Side-chain swaps in a minibinder against a Planktothrix protein

The target is a putative restriction endonuclease domain-containing protein from Planktothrix.

Target sequence: MIVNPSDYKISHEDYLEGEKISPIRHEYIRGEVYAMVGGSDAHDTISGNLIALFKNHLRGQGCRVYTGNMKVHIQTADTYYYPDVMVTCDFRDRNNGYFKQYPSLIIEVLSPSTEAFNRGDKFADYRQIETLQEYVLISQNKINIECFRQNQEGRWVLFTYQQNQQIQLESINFSCQVSEIYEDVLDFNHP

Starting binder sequence: MEEYPKLSPAEWYAQLLRAQYPDRVTERVAEVFRDAVDSGELNGDFFKNFSPEYLERFFEAVEQ

Folding the sequences together gives this model.
Amino acid sequence: MIVNPSDYKISHEDYLEGEKISPIRHEYIRGEVYAMVGGSDAHDTISGNLIALFKNHLRGQGCRVYTGNMKVHIQTADTYYYPDVMVTCDFRDRNNGYFKQYPSLIIEVLSPSTEAFNRGDKFADYRQIETLQEYVLISQNKINIECFRQNQEGRWVLFTYQQNQQIQLESINFSCQVSEIYEDVLDFNHP
Amino acid sequence: MEEYPKLSPAEWYAQLLRAQYPDRVTERVAEVFRDAVDSGELNGDFFKNFSPEYLERFFEAVEQ
Repeated sequence: MIVNPSDYKISHEDYLEGEKISPIRHEYIRGEVYAMVGGSDAHDTISGNLIALFKNHLRGQGCRVYTGNMKVHIQTADTYYYPDVMVTCDFRDRNNGYFKQYPSLIIEVLSPSTEAFNRGDKFADYRQIETLQEYVLISQNKINIECFRQNQEGRWVLFTYQQNQQIQLESINFSCQVSEIYEDVLDFNHP
Repeated sequence: MEEYPKLSPAEWYAQLLRAQYPDRVTERVAEVFRDAVDSGELNGDFFKNFSPEYLERFFEAVEQ
């Protein structure tokens, strides 16, 4: 064989059609695909709590919250990611049923296998989304939430939230007790 | 450790083939298909270029 497989890039069209029939989801990064791993009980519980809280809060406000089954497409980064929770309030995101491009809020629930990526290159790609106002990292092994919020000068400022605090998410005008996000989470002092 | 498993294009397309034709894609069929993708014989535009009739001839040829 003389063909060099590393020279092949999966097209966007094939990727999007393939994801409709694939037995698992893949994130897409500049022509290459990466299989997603399954989440823990804690990961799923936190995500479910967020969906419930945001659905209740956003009802009737022209915003939509999505689970980790909805892709975000970042055209300038040439990526498709599946964020754990994503909110978009932009009517342009009603034009495609399989990906969104204009979220105001993205939340990732951290796992050991993905934490470095979520803090590094993935966040760098997410920062290319012009509508994105907040990027939130939620620890699943302790009560700790990090919110990166873009200010009017375009700088991303870190706000942290711990047990017994109230979290504010300015992008969607939402607040709750941190304990509500961690409700029923089984993995803390349990292991 | 912090990275998702990367799939080559050949691996990814073979996974899709198996999802669509689970009873026809043995390990041998998958291997021949991946080699054909890697060689450029079966590249790109999977959903446009791989008709059911083409795939049936492919399966028949490999199953010989």

All structures and outcomes here are computed predictions of the interface, and none is an experimental measurement.

The first variant swaps binder Phe47 to Leu and is predicted to bind about as well as the starting design, which remains the current lead. The loop phenylalanine lies against target Asp14, Glu17, Gly18 and Ile21, whereas leucine only grazes Glu17. The ring's broader coverage therefore seems dispensable here.

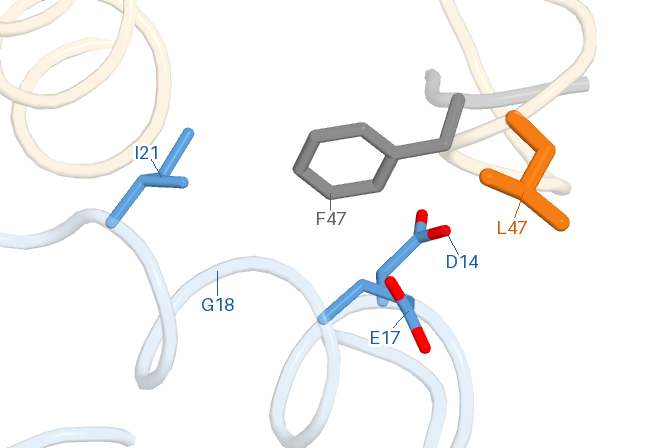
Phe47 to Leu beside target Asp14, Glu17, Gly18 and Ile21, with the old side chain gray, the new one orange and target residues blue. These views use one predicted model apiece and draw its polar contacts as dashes; the text counts only contacts that most of the models share.

Swapping Lys6 to Tyr, Leu7 to Asn and Asp45 to Ile makes the binder far less likely to bind, by the model. In the current lead, Lys6 forms a salt bridge with target Glu32, Leu7 touches target His26, and the Asp45 backbone hydrogen-bonds to target Asp14. Tyrosine cannot supply that salt bridge, but the variant has no reliable placement and the cause stays open.

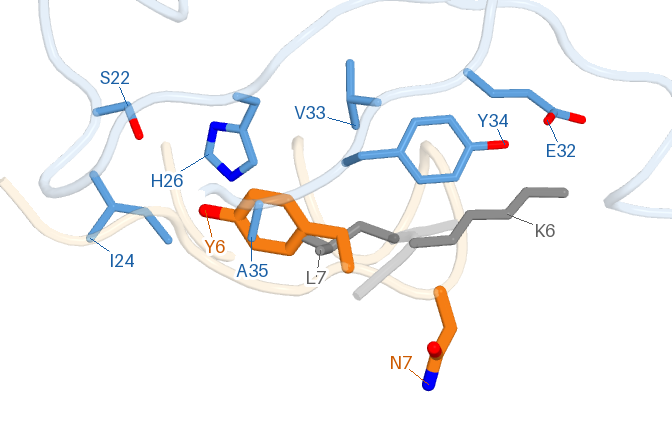
Lys6 to Tyr and Leu7 to Asn, laid onto the earlier design's pose, near target His26, Glu32, Val33 and Tyr34.

A variant with Tyr4 to Glu, Lys6 to His and Phe46 to Arg is predicted to bind far worse, and its position on the target is uncertain. The original Tyr4 nestles among target Glu27, Tyr34, Ala35, Met36, Val37 and Thr114. Glutamate plausibly suits this largely nonpolar patch poorly, though losing the Lys6 charge or changing Phe46 could also matter.

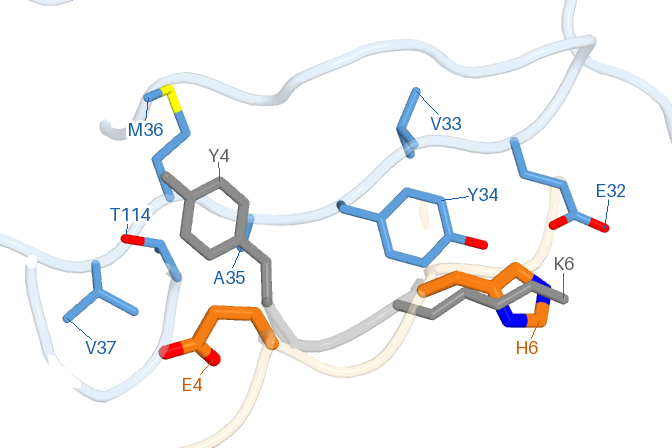
Tyr4 to Glu and Lys6 to His near target Glu32, Tyr34, Met36, Val37 and Thr114.

Binder Pro5 to Ser leaves predicted binding essentially unchanged and is not kept. Both residues hydrogen-bond to target Ala35 from backbone to backbone, which needs no particular side chain. Nearby, binder Tyr4 gains a hydrogen bond to target Glu27 but loses touch with Ala35 and Val37.

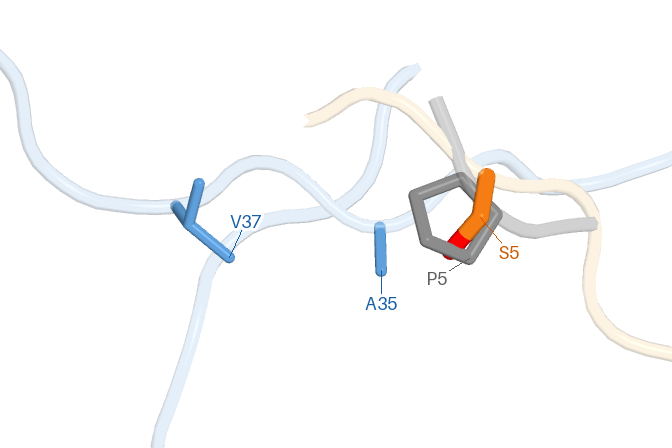
Pro5 to Ser beside target Ala35 and Val37.

With Pro9 to Tyr, in its first helix, the binder is predicted to bind worse. Tyrosine keeps proline's contacts with target Tyr8 and Ile10 and also reaches Lys9. However, binder Trp12, Gln15 and Leu16 lose contact with target Asp14, Pro23 and Ser22, respectively, suggesting that the bulky ring shifts the helix.

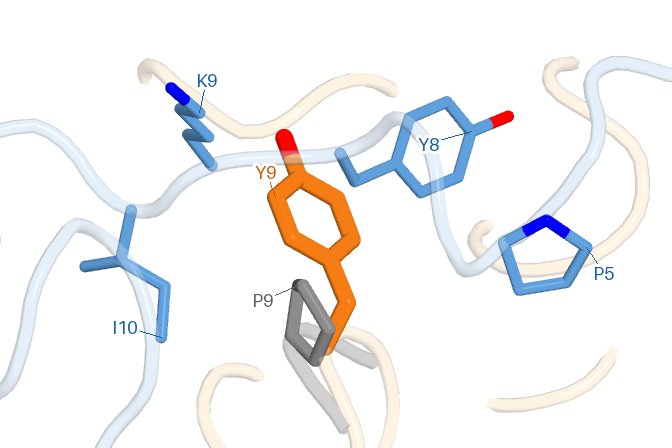
Pro9 to Tyr near target Pro5, Tyr8, Lys9 and Ile10.

Gln15 to Arg, in the same helix, gives a variant that is predicted to bind better and becomes the current lead. Glutamine touches target Pro23 and hydrogen-bonds to His26, while arginine only brushes Ile24 and Ala35. Binder Leu7 meanwhile trades target His26 for Ala35. These contacts do not explain the gain.

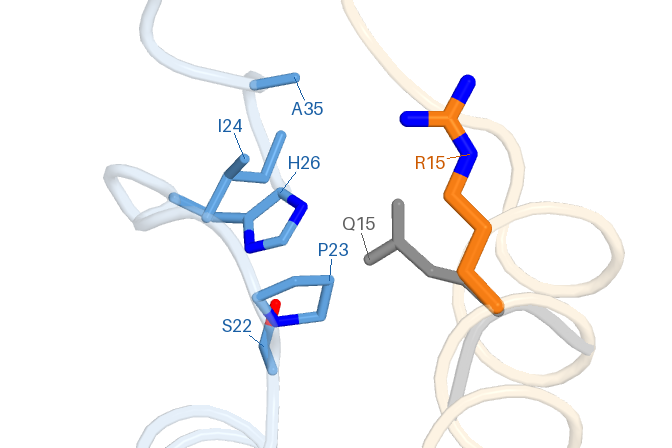
Gln15 to Arg near target Pro23, Ile24, His26 and Ala35.

Combining Pro9 to Ile, Phe47 to Met and Lys48 to Trp yields a variant far less likely to bind, by the model, with no dependable bound arrangement. The swaps remove a proline suited to starting a helix, the ring beside target Gly18 and Ile21, and a salt bridge to target Glu13. Their effects cannot be separated.

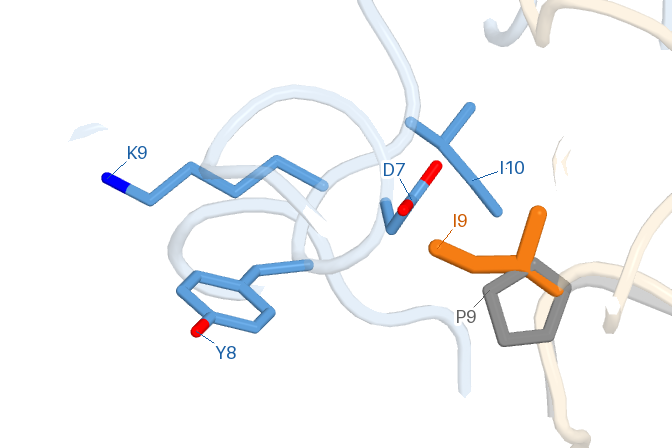
Pro9 to Ile near target Asp7, Tyr8, Lys9 and Ile10.

The variant carrying Glu2 to Asn, Trp12 to Tyr and Gln20 to Leu is predicted to bind better, and all three swaps pass into the current lead. Tyr12 retains tryptophan's contacts with target Ile10, His26 and Val33, gives up those with Asp14, Tyr15 and Gly18, and adds a hydrogen bond to Glu19. Asn2 rests against target Phe117, where glutamate only skimmed Thr114, and Leu20 offers target Ile21 a nonpolar partner. Any of these may contribute.

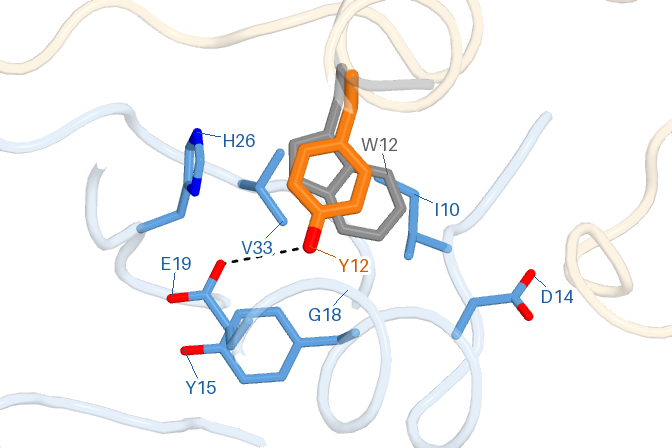
Trp12 to Tyr among target Ile10, Tyr15, Glu19, His26 and Val33.

With Glu3 to Pro, Arg15 to Thr and Asp45 to Ser, the binder is more likely to bind, by the model, and this variant takes over as the current lead. Pro3 extends glutamate's contact with target Ser113 to Thr114 and Phe117, and Thr15 meets target Pro23. Ser45 hydrogen-bonds to target Asp14 without placing a negative charge beside it. Closer packing and reduced repulsion are both plausible reasons, but neither is isolated.

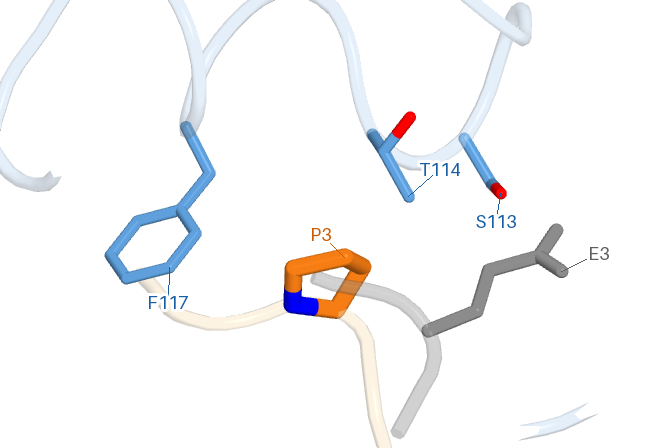
Glu3 to Pro beside target Ser113, Thr114 and Phe117.

Leu20 to Trp is predicted to bind worse and is dropped. Both side chains touch only Ile21 on the target, so the larger ring finds no new partner. The contacts offer no clear reason for the decline.

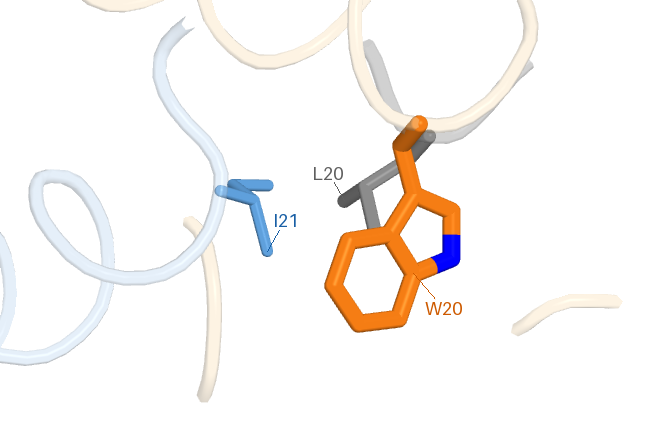
Leu20 to Trp beside target Ile21.

Together, Tyr4 to Phe, Leu7 to Lys and Phe46 to Trp leave the binder less likely to bind, by the model. Phe4 covers the same target patch as tyrosine, Lys7 adds a hydrogen bond to target His26, and Trp46 keeps the backbone bond to target Asp14. Binder Phe47 loses its own backbone bond to Asp14, which may indicate a disturbed loop, but no single swap can be blamed.

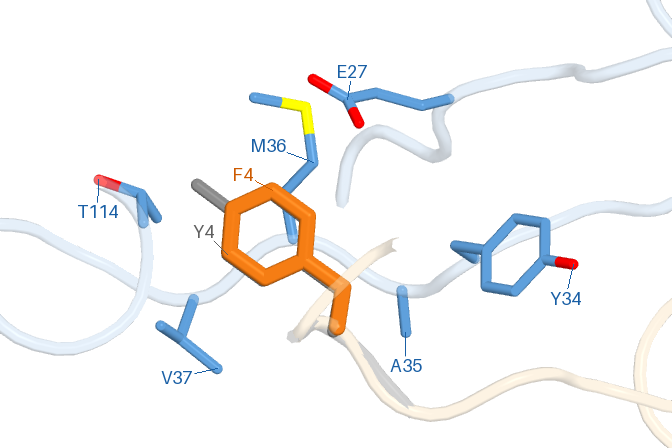
Tyr4 to Phe among target Glu27, Tyr34, Ala35, Met36, Val37 and Thr114.

Tyr12 to Lys, on its own, is predicted to bind far worse and leaves the model unsure where the binder sits. Tyrosine fits among target Ile10, Tyr15, His26 and Val33 while hydrogen-bonding to Glu19. Lysine could in principle pair with that glutamate, but since tryptophan also serves here, the site appears to need an aromatic ring.

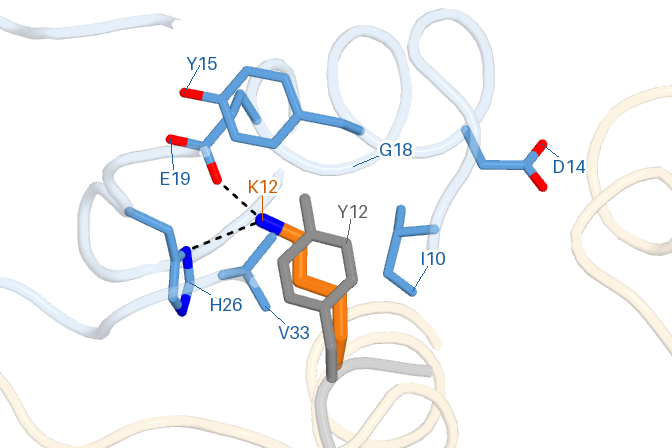
Tyr12 to Lys among target Ile10, Tyr15, Glu19, His26 and Val33.

Asn2 to Phe, Pro5 to Leu and Tyr13 to Asn produce a variant predicted to bind far worse. Phe2 still touches target Ile29, Tyr34 and Phe117 but lacks asparagine's hydrogen bond to Glu27, while Leu5 preserves the backbone bond to target Ala35. Asn13 makes no lasting contact, whereas tyrosine lay against target Tyr8 and Ile10 and hydrogen-bonded to Asp14. The losses at binder positions 2 and 13 are the likelier causes.

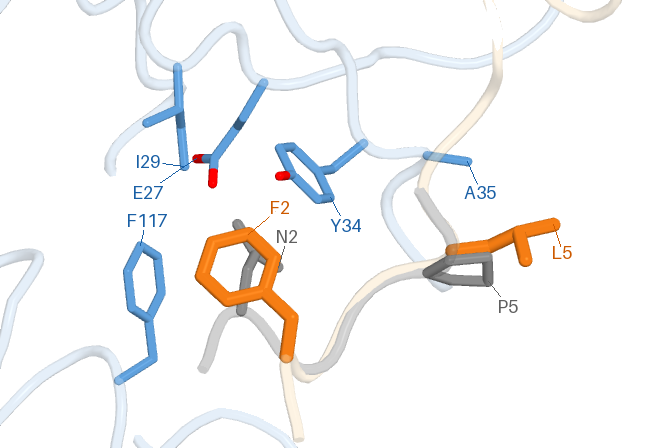
Asn2 to Phe and Pro5 to Leu near target Glu27, Ile29, Tyr34, Ala35 and Phe117.

The model rates a variant with Tyr12 to Glu, Phe46 to Tyr and Phe47 to Tyr as far less likely to bind, and cannot place it with confidence. Glutamate removes the ring at binder position 12 and would bring a like charge toward target Glu19. That fits the lysine result, although the two loop swaps near target Asp14 may contribute.

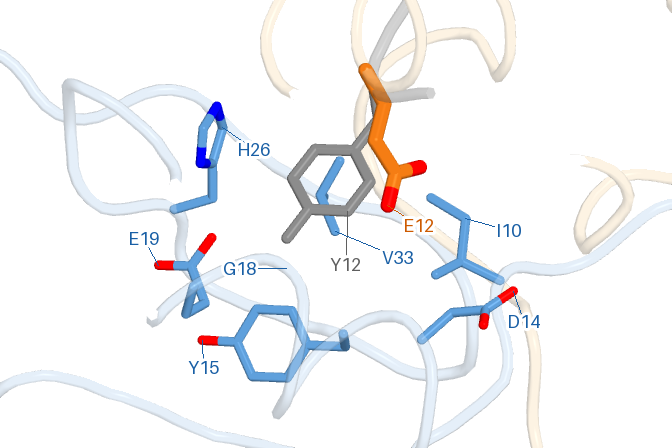
Tyr12 to Glu, laid onto the earlier design's pose, among target Ile10, Tyr15, Glu19, His26 and Val33.

After Pro3 to Glu, Tyr13 to Phe and Phe46 to Glu, the binder is predicted to bind far worse. Glu3 keeps target Ser113 but loses Thr114 and Phe117, and Phe13 loses target Ile10 and the hydrogen bond to Asp14. Glu46 makes no stable contact, and binder Phe47 comes away from target Asp14, Glu17 and Gly18. Repulsion from this acidic surface may displace the loop, though the swaps are not tested separately.

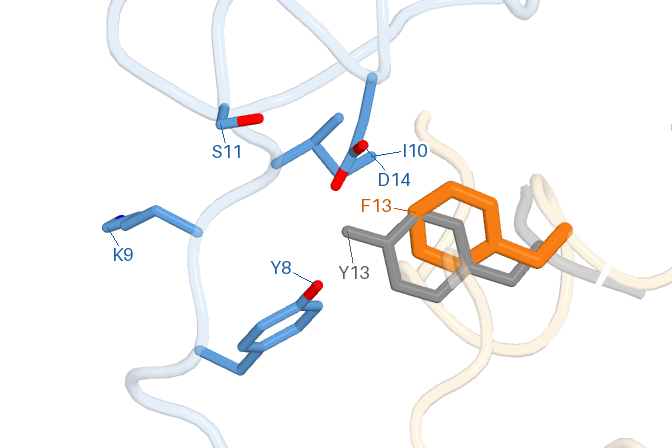
Tyr13 to Phe near target Tyr8, Ile10 and Asp14.

The best design overall carries Glu2 to Asn, Glu3 to Pro, Trp12 to Tyr, Gln15 to Thr (by way of Arg), Gln20 to Leu and Asp45 to Ser. It is predicted to bind far better than the starting design, with a confidently modelled interface.

Final binder sequence: MNPYPKLSPAEYYATLLRALYPDRVTERVAEVFRDAVDSGELNGSFFKNFSPEYLERFFEAVEQ

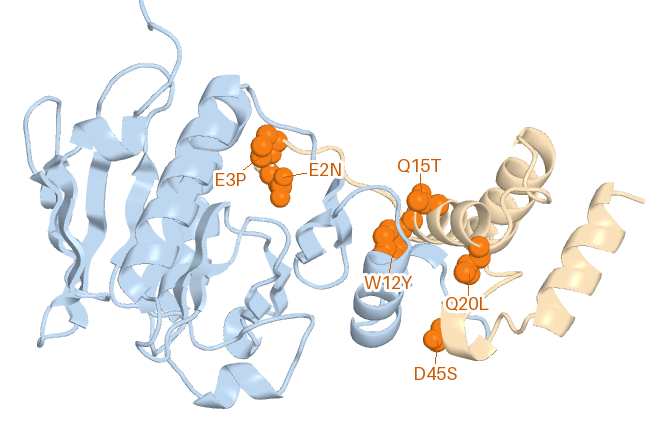
The whole final complex, with the target pale blue, the binder pale orange and side chains that differ from the start as orange spheres.

The predictions favor a binder whose N-terminal loop follows the target's strand, with backbone bonds from positions 5 and 7 to target Ala35 and Val33. This loop carries a small polar residue at 2 for target Glu27, proline at 3 against target Phe117, an aromatic ring at 4 by target Tyr34 and Met36, and a positive charge at 6 for target Glu32. In the binder's first helix, the predictions favor proline at 9, an aromatic ring at 12 near target His26 and Glu19, tyrosine at 13 for target Asp14, and leucines at 16 and 20 against target Ile21. The later loop suits a neutral hydrogen-bonding residue at 45 beside target Asp14 and lysine at 48 for target Glu13. Many of these preferences rest on contacts or combined swaps. Single swaps argue against lysine at binder position 12 and bulky rings at 9 or 20, while combined swaps suggest avoiding glutamate at 4, 12 and 46.